The target is a DUF1971 domain-containing protein from Alphaproteobacteria.

Target sequence: MPIPEGHVSTRRSPEFTQDTIPPALRQAHETTHDTWVVIHVLEGRLRYCTISPASETVLEPGRPGEIEPEVKHRVEPLGVVRFYLEFHYPPERHPTPNA

Starting minibinder: SSEEERRRAMEELLAEMRSMGFSEKTVEKMKEAVAGFTAEHLRAVAEALRELRRAGLVSSDPRDLKRAVMRQPPNEAYNYLDFALKLVVNSQ

All structures and binding outcomes here are computed predictions, and none has been measured in an experiment.

## N75→W

Against the starting design, our first reference, the N75→W variant ties on predicted affinity. Binder residue N75 sits in a loop and only grazes the target's R11, and the much larger tryptophan does no more. Nearby, the binder's D82 gains a salt bridge to R11, with no net benefit. The reference stays.

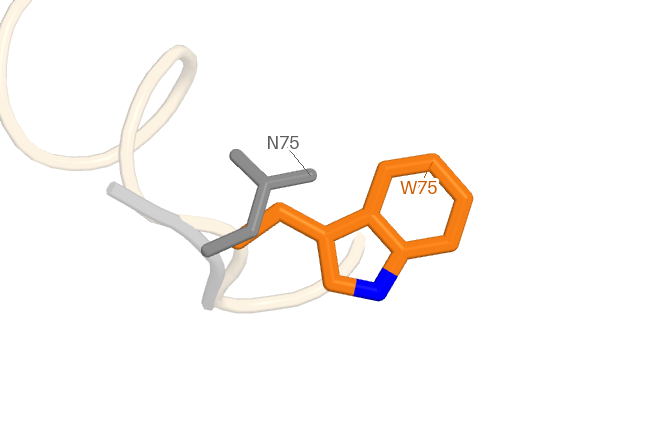
N75→W, with no target residue near enough to draw; close-ups show the old side chain in gray, the new one in orange and any target residues in blue. These views use one predicted model apiece and draw its polar contacts as dashes; the text counts only contacts that most of the models share.

## D82→Y

With D82→Y, the binder is predicted to hold the target about as tightly. In the binder's fifth helix, D82 lightly brushes target residues R11 and Y89. Tyrosine rests against Y89, and the binder's M70 gains a backbone hydrogen bond to R11. Giving up an acid near an arginine may offset these gains, and the mutation is not kept.

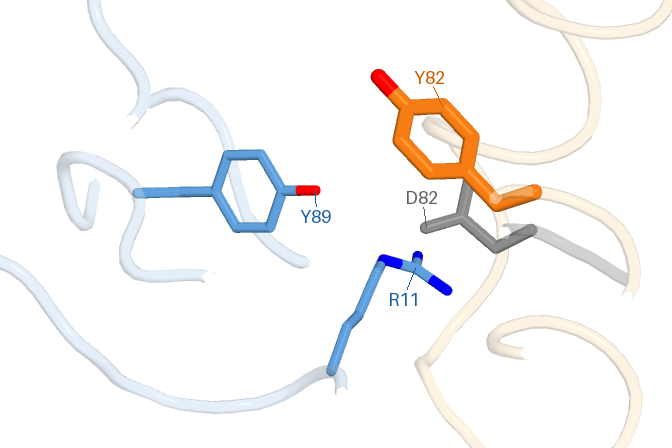
D82→Y beside target residues R11 and Y89.

## N90→A

For N90→A, the computed effect on binding is positive. N90, also in helix 5, makes only glancing contact with the target's E30, and alanine has no lasting contact at all. The contacts don't explain the gain, though alanine's strong preference for helices may contribute. This variant becomes the reference.

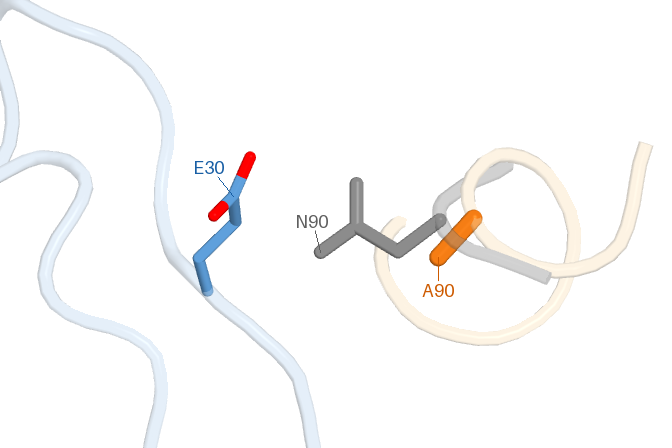
N90→A near target residue E30.

## K66→L

After K66→L, the modelled complex is about as strong as the reference. K66, in binder helix 4, puts a positive charge close to the target's R93. Leucine removes that repulsion but finds no steady partner. The binder's P73 and D82 gain contacts with R11, while its P74 loses the target's T10 and D82 loses a hydrogen bond to Y89. These shifts may cancel, and lysine stays.

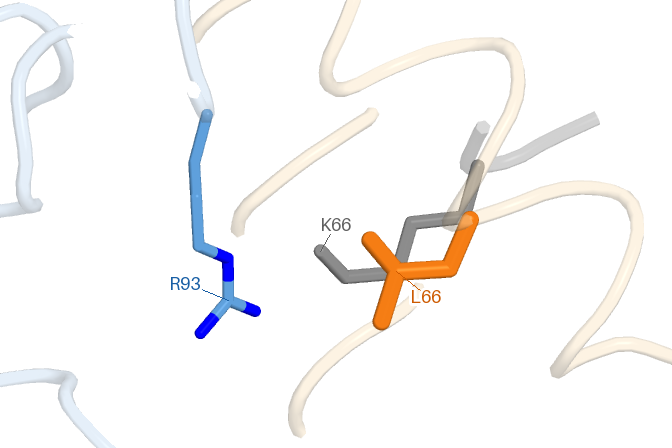
K66→L near target residue R93.

## K86→L

Compared with the reference, K86→L comes out worse in predicted binding. This helix 5 lysine does two jobs on a target strand: it lies against F87 and hydrogen-bonds to Y89. Leucine keeps the greasy contact but has no polar tip. The missing hydrogen bond is the likely cost, even though the binder gains a D82 salt bridge to R11 and an F83 contact with L85. We keep lysine.

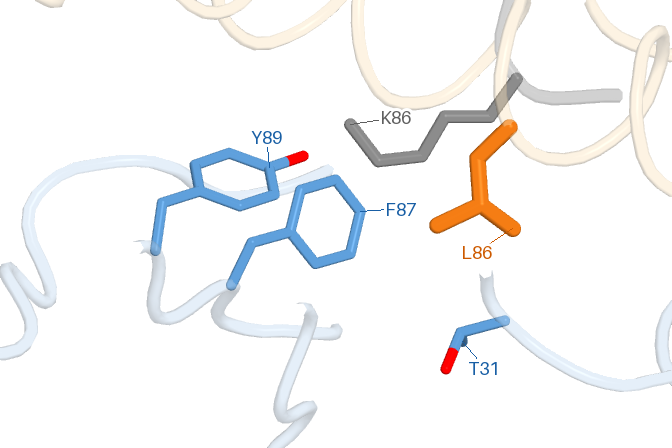
K86→L with target residues T31, F87 and Y89.

## R71→Q

Following R71→Q, the complex shows essentially unchanged predicted binding. Arginine and glutamine both just skim the target's P95 from helix 4, so this charge seems to matter little. The binder's D82 settles against R11, but the reference stands.

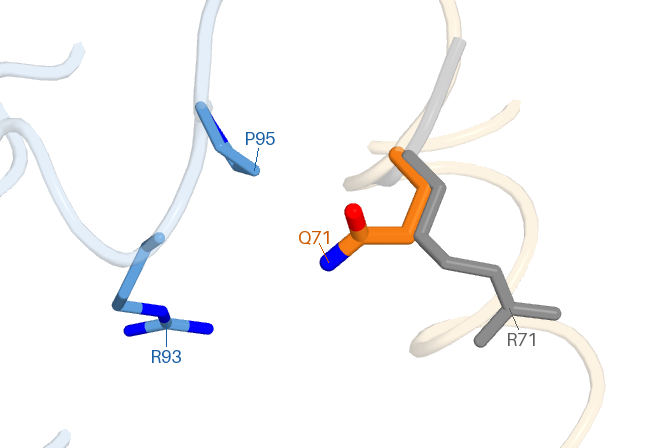
R71→Q near target residues R93 and P95.

## Q72→D

Against the reference, the Q72→D variant loses on predicted affinity. Q72 lies in the binder loop between helices 4 and 5, where it makes a backbone hydrogen bond to the target's R11. With aspartate, the bond goes to the target's H94 instead. The shorter side chain may favor a loop shape less suited to R11. The mutation is dropped.

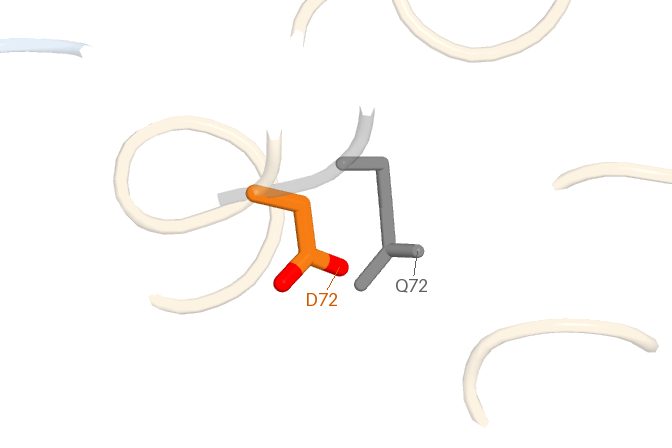
Q72→D, with no target residue close enough to be shown.

## F83→K

With F83→K, the binder is expected to bind far less tightly. From helix 5, F83 nestles among the target's S13, P14, F16, P22 and F87, a largely nonpolar patch rich in rings. The lysine variant cannot be placed on the target with confidence, so its contacts are unknown. A flexible, charged side chain is probably a poor substitute for a flat ring here, and F83 stays.

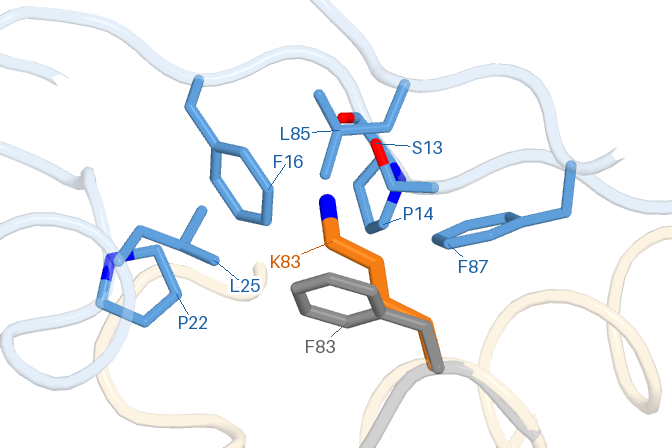
F83→K laid onto the reference pose, among target residues including P14, F16, P22 and F87.

## Q72→E

For Q72→E, the computed effect on binding is flat. Glutamate preserves the loop's backbone hydrogen bond to the target's R11, and the binder's D82 also leans on that arginine. Glutamate has aspartate's charge but glutamine's length, which suggests that the earlier loss at this position came from shape more than charge. The reference is unchanged.

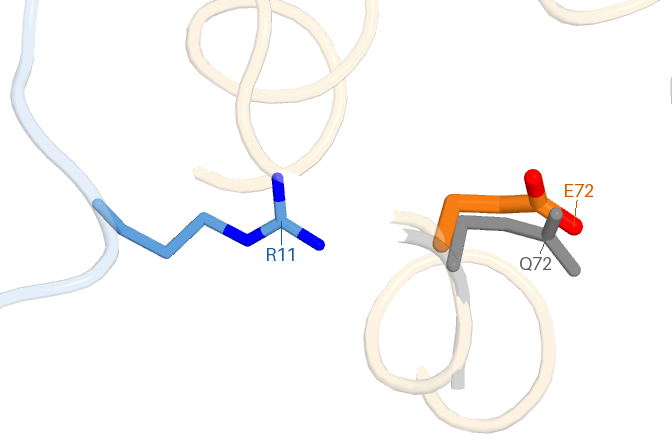
Q72→E beside target residue R11.

## E32→F

Owing to E32→F, the modelled complex weakens. E32, in binder helix 2, hardly reaches the target's P23, whereas phenylalanine sits against both P23 and A24 on a target helix. The binder's M70 also picks up R93, and its D82 picks up R11. These added contacts don't account for the loss, and the mutation is set aside.

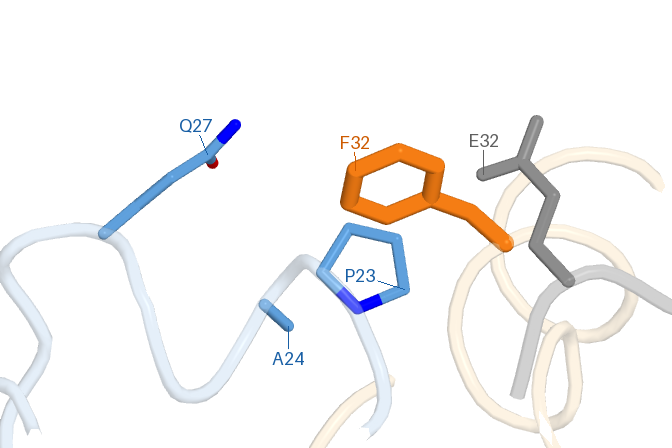
E32→F with target residues P23, A24 and Q27.

## Y80→W

Next to the reference, Y80→W is predicted to be the weaker binder. Y80, in helix 5, covers S13 and P14 in a target loop. Tryptophan keeps P14 but loses S13, and a new contact between the binder's D82 and R11 doesn't compensate. The larger ring system probably fits this surface less closely, so tyrosine remains.

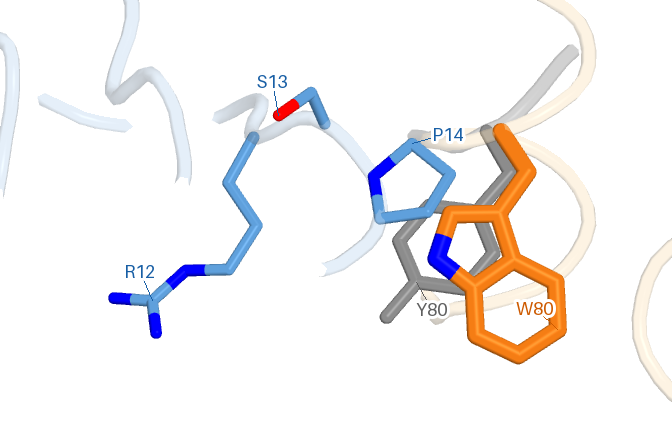
Y80→W with target residues R12, S13 and P14.

## Y78→E

Following Y78→E, the complex shows impaired binding in the prediction. An acid near the target's R11 might look attractive, but both side chains only graze it from helix 5, and no salt bridge forms. The binder's P74 gains contact with R11. The contacts leave the loss unexplained; perhaps tyrosine supports the binder's own fold. Y78 is retained.

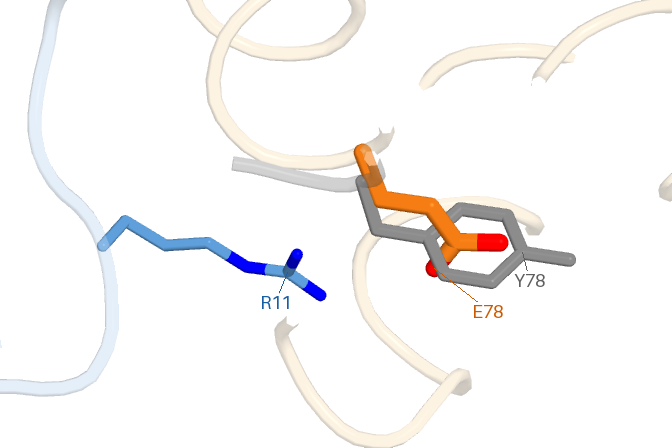
Y78→E near target residue R11.

## F83→W

Against the reference, the F83→W variant loses heavily on predicted affinity. Tryptophan is aromatic, like the phenylalanine that fits among the target's P14, F16, P22 and F87, yet no reliable bound arrangement emerges. Taken with the lysine result, this suggests that the site selects for size and shape as well as nonpolar character. F83 stays.

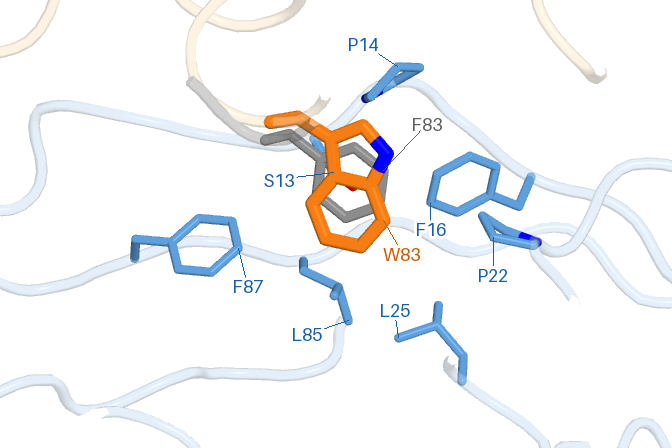
F83→W laid onto the reference pose, among target residues including P14, F16, P22 and F87.

## P74→K

With P74→K, the binder is predicted to grip the target more tightly. In the loop before helix 5, proline rests on the target's T10. Lysine lies along R11 instead, and the binder's D82 also closes in on R11. The binder's K66 is no longer close to the like-charged R93, while its M70 loses contact with H94. Removing the rigid proline may let the loop settle more comfortably. This variant, which also carries N90→A, is the new reference.

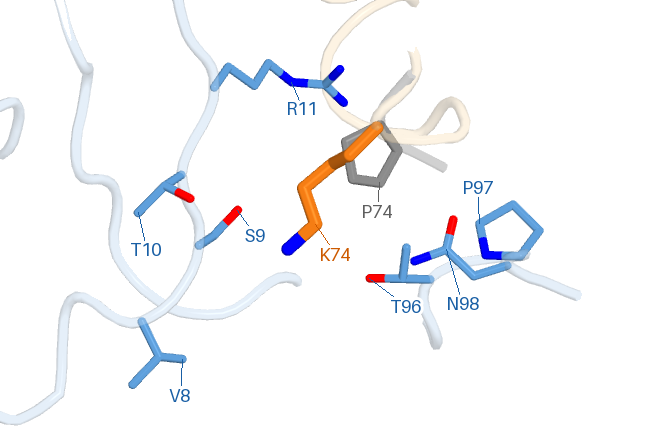
P74→K with nearby target residues, including S9, T10 and R11.

## G36→Q

For G36→Q, the computed effect on binding is strongly negative. G36 only just meets the target's T20, but it sits in a binder loop next to F37, which contacts the target's P14 and F16. With glutamine, the binder's position on the target becomes uncertain. The loop may need a backbone shape that favors glycine, or there may be no room for a side chain. We keep glycine.

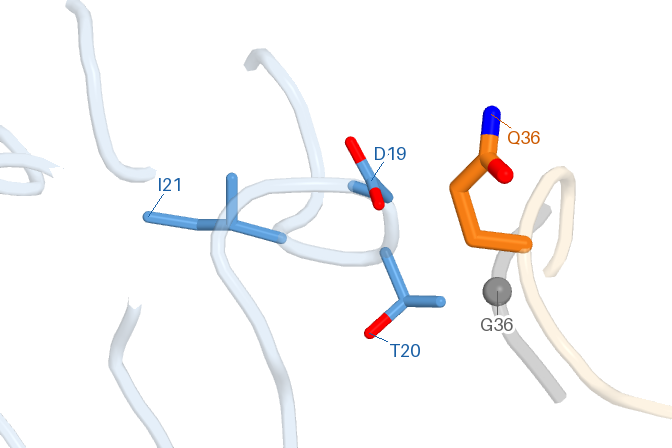
G36→Q near target residues D19, T20 and I21.

## N79→L

Owing to N79→L, the modelled complex weakens sharply. N79, in helix 5, both lies against the target's R11 and hydrogen-bonds to it. Leucine is similar in size but its side chain cannot form hydrogen bonds, and the variant yields no dependable binding geometry. A polar partner for R11 seems to be needed here, and the mutation is discarded.

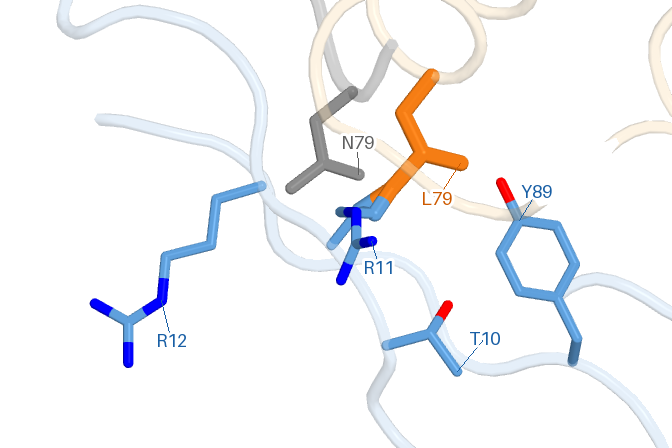
N79→L with target residues T10, R11, R12 and Y89.

## N79→D

Set against the reference, N79→D comes out far better in predicted binding. Aspartate keeps asparagine's shape and its close contact with the target's R11, but turns the hydrogen bond into a salt bridge. It also hydrogen-bonds to the backbone of the target's R12. The binder's K74 leaves R11, and now lies against S9 and T10 with a hydrogen bond to S9. A well-placed negative charge probably drives the gain, consistent with leucine's poor showing. The mutation is kept.

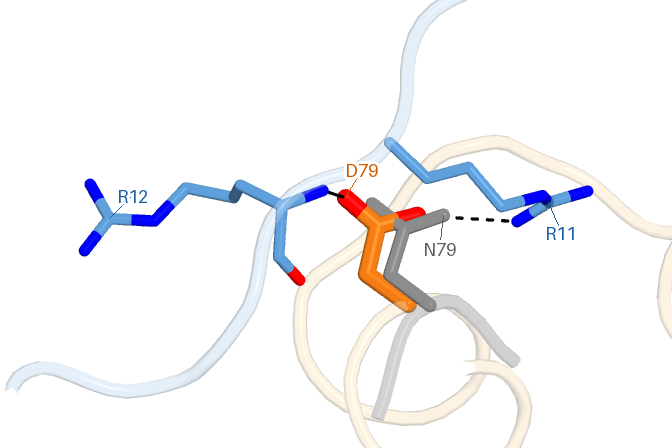
N79→D with target residues R11 and R12.

## What this target wants

The best design carries P74→K/N79→D/N90→A. It is predicted to bind far better than the starting design, with a confidently modelled interface.

Final sequence: SSEEERRRAMEELLAEMRSMGFSEKTVEKMKEAVAGFTAEHLRAVAEALRELRRAGLVSSDPRDLKRAVMRQPKNEAYDYLDFALKLVVASQ

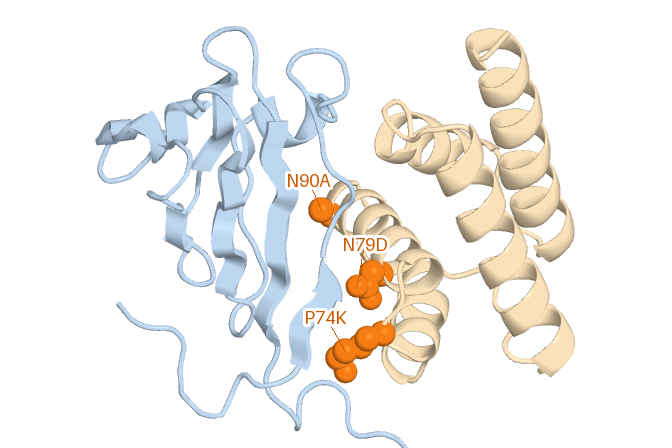
The final complex, with the target in pale blue, the binder in pale orange and the side chains that differ from the start as orange spheres.

The predictions favor a polar grip on the target's strand around R11. Binder position 79 does best with aspartate, which pairs with R11 and reaches the R12 backbone. V69, M70, Q72 and P73 add backbone hydrogen bonds to R11, and D82 rests against it. Position 72 accepts glutamine or glutamate, and lysine is preferred to proline at 74.

Beside this polar grip, the predictions favor closely fitted rings. Binder F83 fills the patch formed by the target's S13, P14, F16, P22 and F87, flanked by the binder's F37, Y80 and L87. Position 86 suits a long side chain with a polar tip, able to lie on the target's F87 and hydrogen-bond to Y89. Away from the main contacts, the models prefer glycine at 36, tyrosine at 78 and alanine at 90.

They argue against tryptophan at binder positions 80 and 83, lysine at 83, leucine in place of the hydrogen-bonding residues at 79 and 86, and aspartate at 72. Extra aromatic bulk at 32, 75 or 82 brings no predicted gain, even where it adds contact.